The target is a DUF4873 domain-containing protein from Pseudonocardia.

Target sequence: MTADDEGYRGPATLVVAGETIDVEVLLDARHEPFDGRLHWSGRVRACRRLGELLGTRGGPAEIRTPGHAAVGTLSEPDPWNRFRITGTGPPPFGLDGPPPPETD

Starting nanobody, numbered sequentially along the chain: QVQLVESGGGLVQAGGSLRLSCAASGYSIDDYNLGWFRQAPGKEREGVAAMVRADGSLLYADSVKGRFTISRDKGKNTVYLQMDSLKPEDTATYYCAAAREDSRYPSDEQWGQGTQVTVSS

Modelled complex:
Amino acid sequence: MTADDEGYRGPATLVVAGETIDVEVLLDARHEPFDGRLHWSGRVRACRRLGELLGTRGGPAEIRTPGHAAVGTLSEPDPWNRFRITGTGPPPFGLDGPPPPETD
Amino acid sequence: QVQLVESGGGLVQAGGSLRLSCAASGYSIDDYNLGWFRQAPGKEREGVAAMVRADGSLLYADSVKGRFTISRDKGKNTVYLQMDSLKPEDTATYYCAAAREDSRYPSDEQWGQGTQVTVSS
């Protein structure tokens, strides 16, 4: 079992609480040794509409990128309305995509 | 090494104004989410104003909308909070914060040491 730098940075569409919202995301995926499945997670960049819709609550959401979709769970946001999203199984992005850019 | 230093606090009469400054050293504030927070004795820290890096939007607590304005000066690497029409309820220690836009999670916020604002009735 190995965790690799598999990731996606770019546009996505969230379907949550009956609304469809365009966002930008930074996602990655890794195999977890305990269940042998892919786990994917990341951050939804700040989005006013998403913050207004959800406030401080999280919940289930479908996330779509070009050619891919998955269901995940949004976590409570930080003070800048940046939500986290997590899920298991096939991620909502291609696994041979470019890695996320480094921060510095 | 990276530091945020607040200044501009003080004692002011109700209805007055103050401008808080938060000077950053060690990095450019242009790359960060920026915000002002406050904490009164015995209360939880609360967000006051934020400048969101991703889209440039400004967020304000309902209790300060129309009275407070967050801004920045890139050339001075400084973020400001203009506080007008101050009320005794605004009395608190005010902190600035900066958080990387592209950082992984968690604990990506940098905080200043705070500056006291006291509004007398």

All structures and effects on binding here are computed, not measured, and may be mistaken.

Q: Round 1 makes S57→E and L59→F in the binder's CDR2 and S103→H in CDR3. S57 grazes target R48, L59 brushes P79 and N81, and S103 has a backbone hydrogen bond with R43. What happens?

A: Predicted affinity falls, so the starting design remains the running best. The variant cannot be placed reliably, and no single mutation can be blamed.

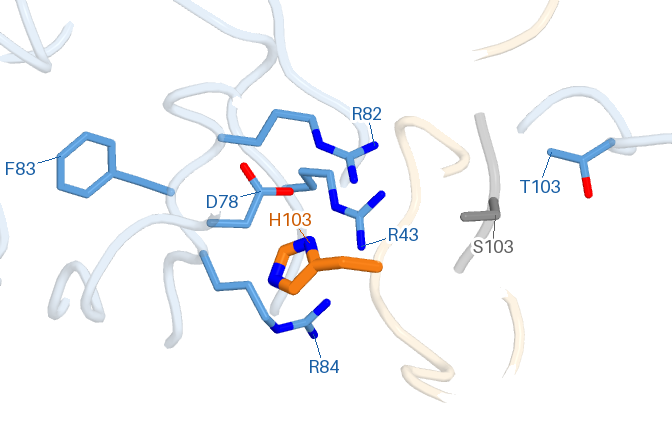
S103→H overlaid on the earlier pose near target R43 and R82, with the old side chain gray, the new one orange and target residues blue. The close-ups each come from a single predicted structure, whose polar contacts are dashed; the discussion ignores those that don't recur across predictions.

Q: Round 2 pairs L59→R, beside target P79 and N81, with R100→Q in CDR3, where R100 has a backbone hydrogen bond to target R82. How does it fare?

A: Predicted affinity holds steady, and neither mutation is kept. R59 hydrogen-bonds to the P79 backbone and rests against N81, while binder S103 gains a bond to R82. Q100 preserves the backbone bond, which probably needs no particular side chain.

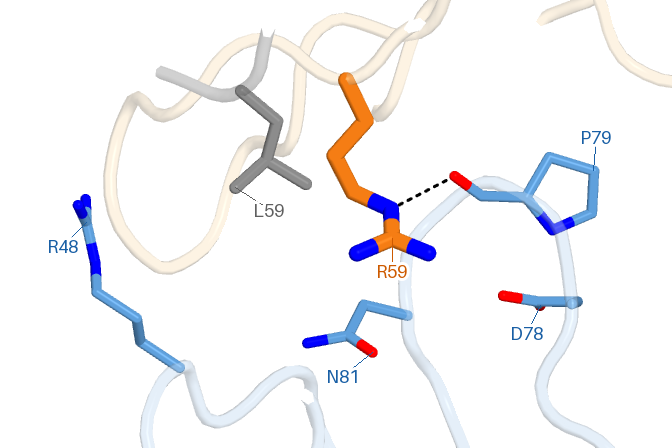
L59→R near target P79 and N81.

Q: Round 3 tries L59→P, D102→Q and Y105→W. L59 skims target P79 and N81; in CDR3, D102 forms salt bridges with R9 and R45, and Y105 grazes R43. What is the net effect?

A: The modelled interface is about as good as before, and the running best stands. P59 brushes only P79, Q102 trades the salt bridges for contact with L26, and W105 lies against R43, E76 and R84. New packing may offset the lost charge pairing.

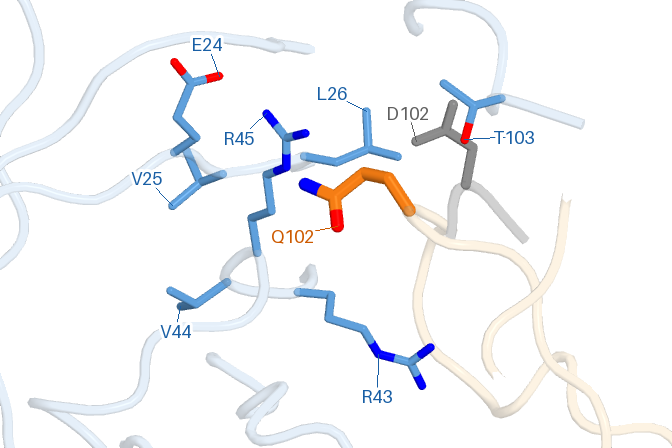
D102→Q near target L26 and R45.

Q: Round 4 combines G35→S in CDR1 with Y105→T and E109→D in CDR3. G35 just reaches target W80, Y105 just reaches R43, and E109 leans on W80. What follows?

A: The modelled interface deteriorates, and the set is dropped. No dependable pose emerges. Disturbing the surroundings of W80, a target loop residue, is one possible cause.

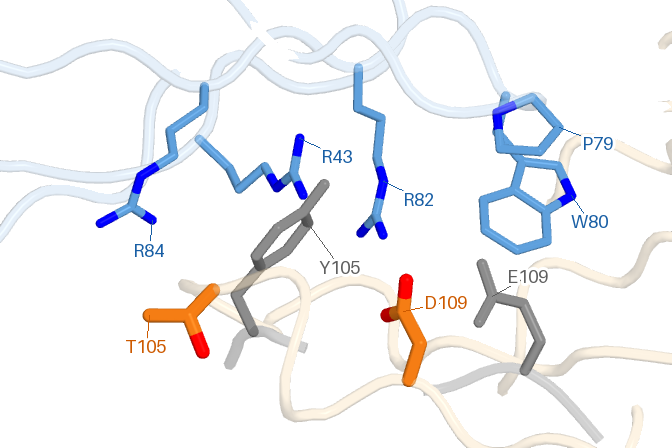
Y105→T and E109→D near target R43 and W80.

Q: Round 5 makes only A54→E, at a CDR2 residue in light contact with target A46. What does it do?

A: It lowers predicted affinity and is discarded. The pose becomes uncertain, which such a slight contact hardly explains; a long, charged side chain may not fit here.

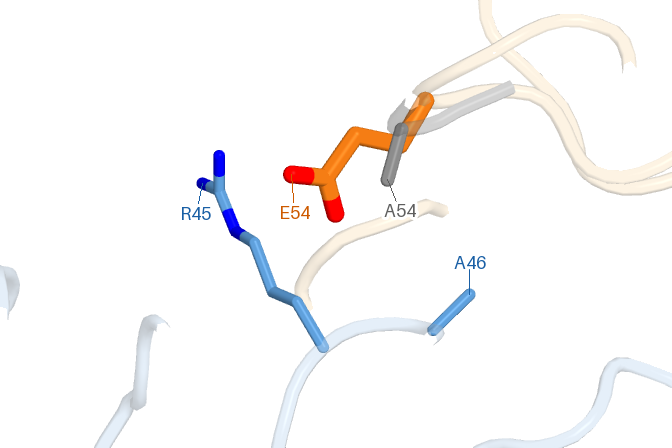
A54→E near target R45 and A46.

Q: Round 6 brings N33→Q, L58→I and D108→G. N33 in CDR1 sits against target W80, L58 in CDR2 has no lasting contact, and D108 in CDR3 forms salt bridges with R43 and R82. What results?

A: Predicted affinity falls, leaving the running best in place. The binding position is unresolved. Removing an acid from between two arginines could be costly, though that mutation is not isolated.

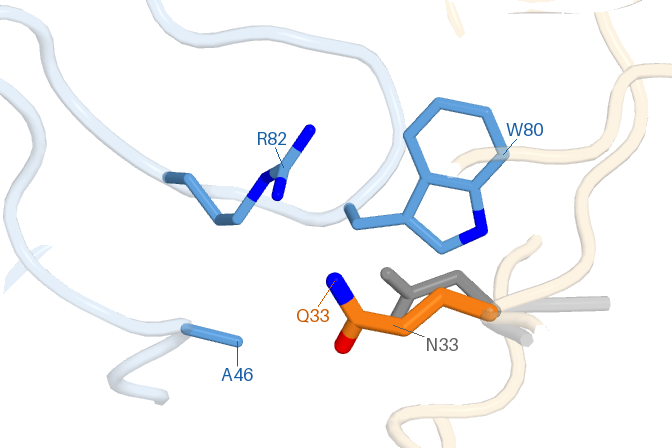
N33→Q near target W80 and R82.

Q: Round 7 changes CDR3 with A97→L and Y105→Q. A97 lies against target W80, and Y105 brushes R43. Where does that leave the design?

A: Predicted affinity is essentially unchanged, so neither carries forward. L97 still meets W80 and Q105 gains a backbone hydrogen bond with R43, but the binder's framework F37 loses its W80 contact. Leucine may simply displace a neighbor.

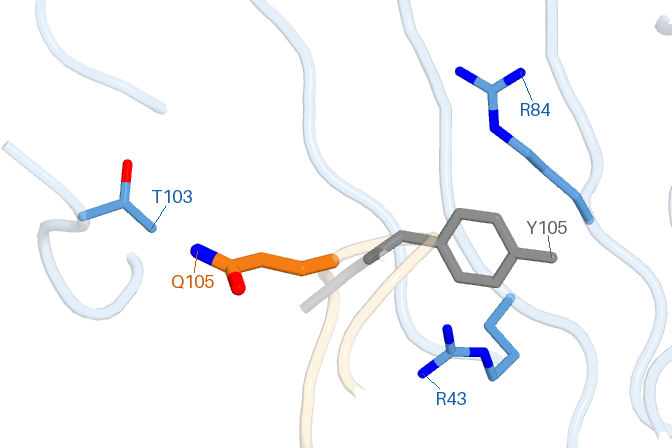
Y105→Q near target R43 and R84.

Q: Round 8 tries L59→V, A99→L and R104→A. L59 grazes target P79 and N81; in CDR3, A99 touches W80 and R104 rests on L26. How does the interface respond?

A: The modelled interface improves, and this becomes the running best. V59 keeps the light contacts, L99 lies against W80, and A104 settles onto G42 and R43 in a target strand. Binder E101 and S103 gain backbone hydrogen bonds with R82, while R100 loses its own and E109 eases away from W80.

Leucine offers the tryptophan more nonpolar surface, and alanine removes a positive charge from an arginine-rich face. Either could help, but the credit cannot be divided.

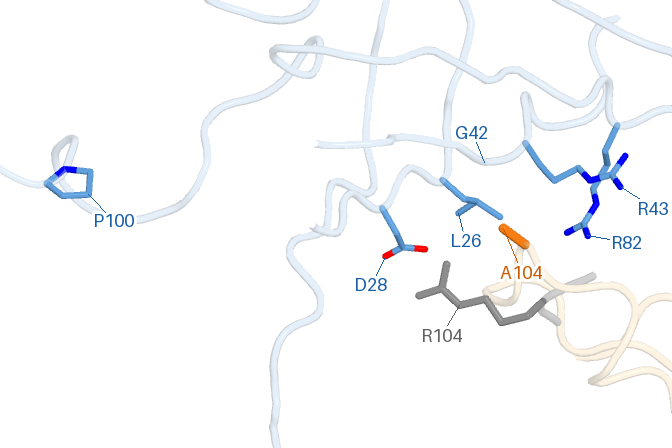
R104→A near target L26, G42 and R43.

Q: Round 9 applies L34→R, G35→S and L99→A. All three sites meet target W80: CDR1's L34 through a backbone hydrogen bond, G35 lightly, and L99 by packing. What happens?

A: Predicted affinity falls sharply, and the variant is set aside without a trustworthy pose. Position 34 usually faces a nanobody's core, where arginine would be unwelcome, and alanine at 99 gives W80 less cover. Both may contribute.

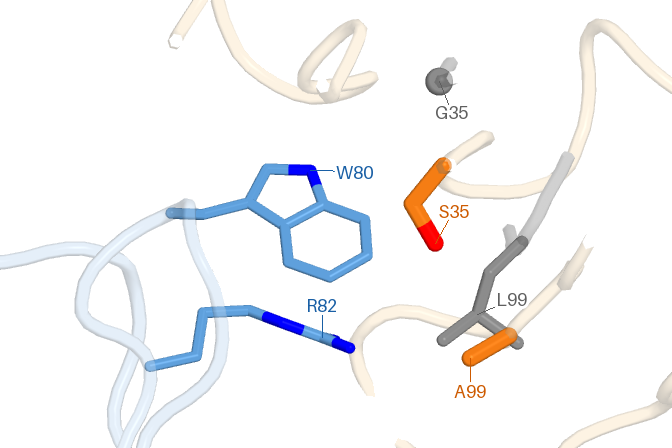
L99→A and G35→S near target W80 and R82.

Q: Round 10 tests L99→F and S103→R. L99 sits against target W80, and S103 has a backbone hydrogen bond with R82. What is the outcome?

A: The modelled interface deteriorates badly, so both are dropped. No clear binding arrangement appears. Phenylalanine might crowd W80, or the added arginine might repel the target's own.

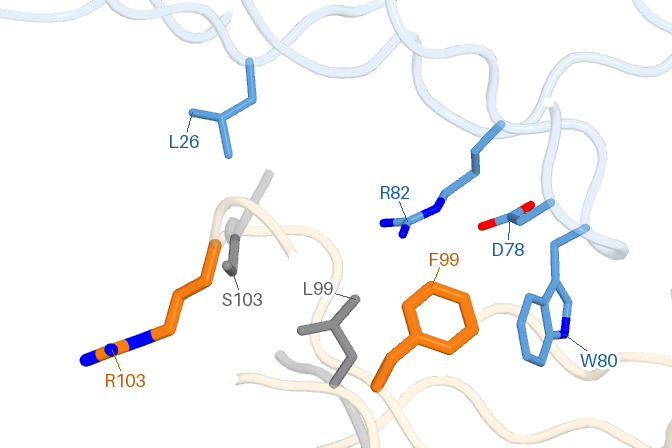
L99→F and S103→R near target W80 and R82.

Q: Round 11 makes N33→G, D102→L and Y105→F. N33 contacts target W80; in the running best, D102 only skims R9 and L26, and Y105 hydrogen-bonds to D28. How does it go?

A: There is a large fall in predicted affinity, and nothing is kept. The pose is unreliable. The mutations remove a side chain beside W80, a negative charge and the tyrosine hydroxyl, any of which could matter.

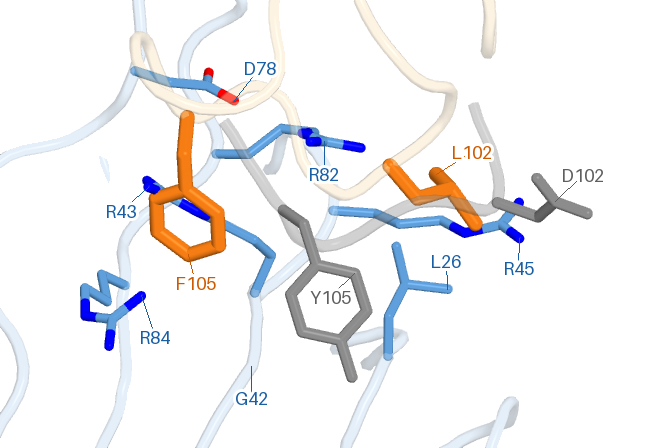
Y105→F and D102→L overlaid on the earlier pose near target L26, R43 and R45.

Q: Round 12 introduces L99→Y, D102→S and Y105→W. L99 leans on target W80, D102 brushes R9 and L26, and Y105 bonds to D28. What comes of it?

A: Predicted affinity falls steeply, and the running best stays. The variant finds no convincing position. W105 was tolerated in round 3, so the cause may be its companions or the loop's rearranged contacts.

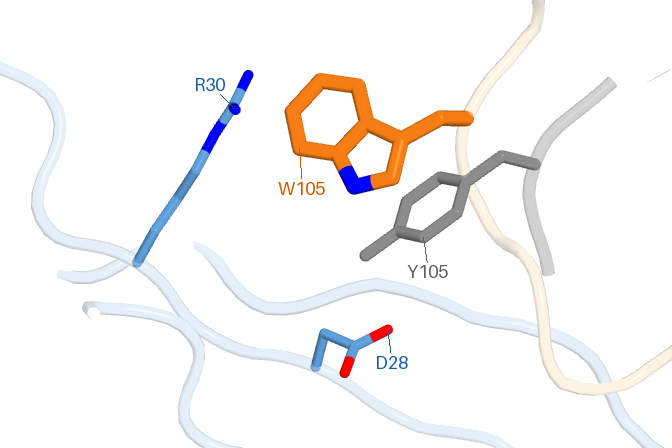
Y105→W overlaid on the earlier pose near target D28 and R30.

Q: Round 13 makes V52→W and S103→W. V52 in CDR2 touches target W80, and S103 has its backbone bond with R82. What do the tryptophans do?

A: The modelled interface deteriorates greatly, and the pair is rejected. With no credible pose, crowding is only a guess, though every larger residue tried at 103 has been part of a setback.

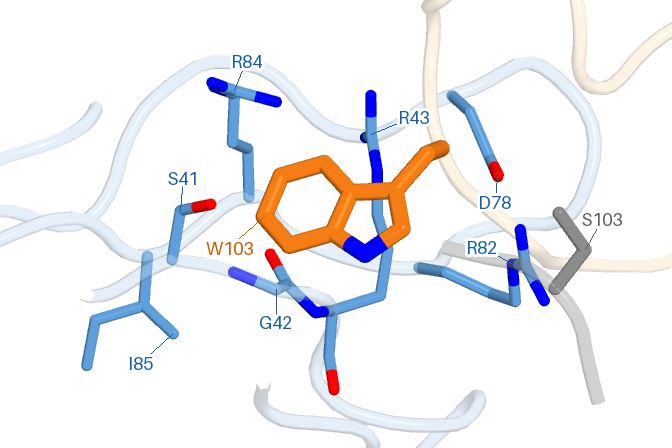
S103→W overlaid on the earlier pose near target R43 and R82.

Q: Round 14 makes E101→D alone. E101 rests against target R45, forms a salt bridge with it, and has a backbone hydrogen bond with R82. What does shortening it do?

A: Predicted affinity rises, giving a new running best. D101 keeps those contacts and adds a backbone hydrogen bond with R45 and a salt bridge with R82. The shorter acid seems to hold its charge where both arginines can reach it.

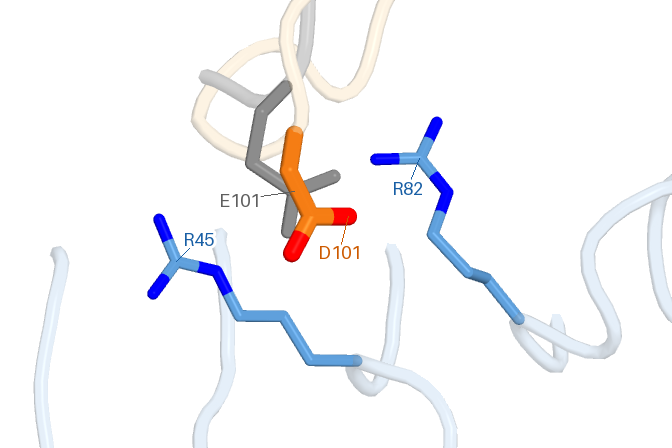
E101→D near target R45 and R82.

Q: Round 15 makes D102→N, at a residue only lightly touching target R9, L26 and R45. What is the effect?

A: Predicted affinity falls a long way, so aspartate stays. N102 still brushes R9 and L26, but binder D101 loses its R82 salt bridge and A104 its G42 contact. The charge may support this particular loop arrangement, since the earlier design tolerated glutamine in round 3.

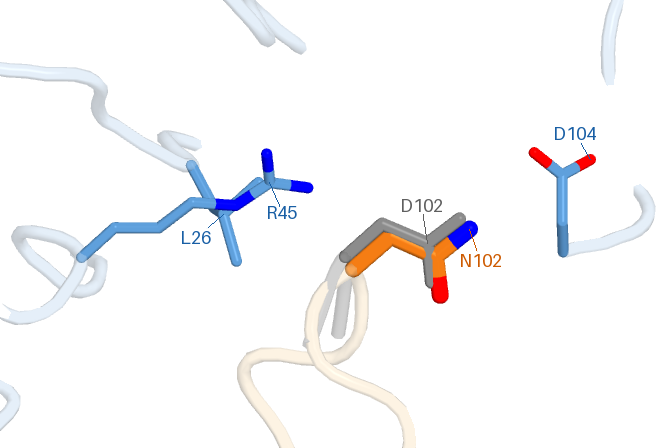
D102→N near target L26 and R45.

Q: Round 16 tries A54→E on the present running best, where A54 still grazes target A46. How does it fare here?

A: The modelled interface deteriorates severely, and the mutation is dropped. Again the pose is uncertain and the contacts offer no explanation, but glutamate has now hurt in both backgrounds.

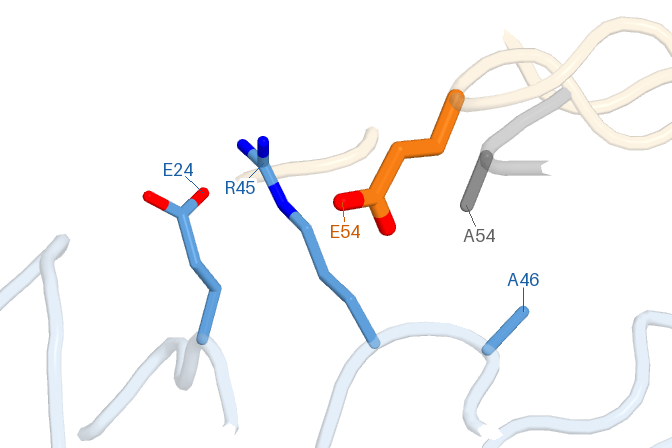
A54→E near target E24, R45 and A46.

Q: Round 17 combines G35→F, V52→W and D102→L. G35 skims target W80, V52 lies against it, and D102 brushes R9, L26 and R45. What follows?

A: Predicted affinity falls heavily, and none is retained. The binder cannot be positioned with confidence. The rings may overfill the space around W80, although losing D102 was already costly alone.

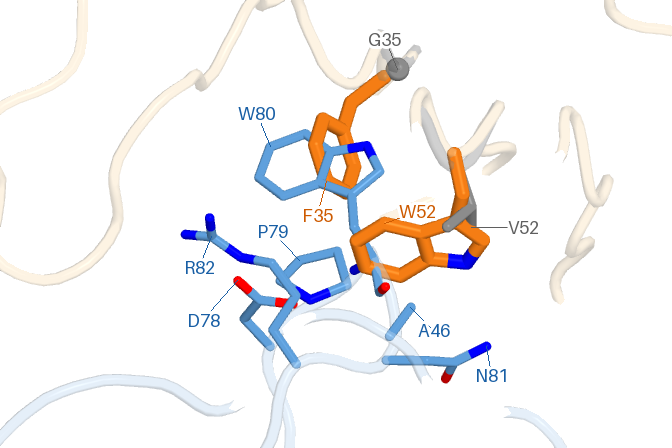
V52→W and G35→F overlaid on the earlier pose near target P79 and W80.

Q: Round 18 pairs L34→F with E109→I. L34 has a backbone hydrogen bond with target W80, which E109 now only grazes. What happens?

A: The modelled interface improves, and both are kept. F34 preserves the backbone bond, while I109 fits against W80. A nonpolar side chain plausibly suits the ring better than glutamate, and F34 may steady the binder's core, but neither is tested alone.

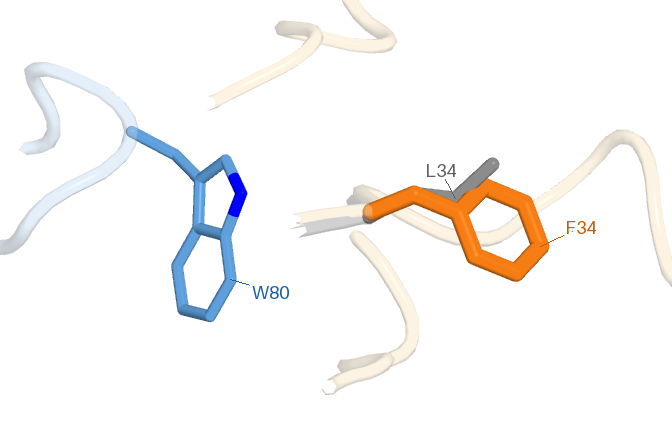
L34→F near target W80.

The overall best design carries L34→F, L59→V, A99→L, E101→D, R104→A and E109→I. Its predicted affinity is far above the start's, and its interface is modelled with confidence.

Final sequence: QVQLVESGGGLVQAGGSLRLSCAASGYSIDDYNFGWFRQAPGKEREGVAAMVRADGSLVYADSVKGRFTISRDKGKNTVYLQMDSLKPEDTATYYCAALRDDSAYPSDIQWGQGTQVTVSS

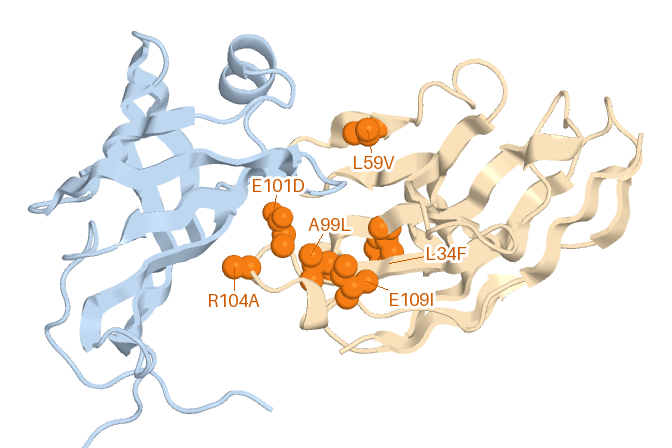
The final complex, with the target pale blue, the binder pale orange and side chains that differ from the start as orange spheres.

For this target, the predictions favor a snug, mostly nonpolar pocket around W80, formed by binder N33, F37, V52, L99 and I109, with a backbone hydrogen bond from F34. They also favor an acidic CDR3: a short acid at 101 to pair with target R45 and R82, and aspartate beside it at 102. Small residues suit 103, which bonds to R82, and 104, which nestles against L26, G42 and R43, while Y105 supplies a hydrogen bond to D28.

The clearest things to avoid are glutamate at 54 and neutralizing 102 in the final loop arrangement. On weaker evidence from combined mutations, the predictions also disfavor replacing N33 or G35, arginine at 34, aromatic rings at 52 or 99, and bulk at 103.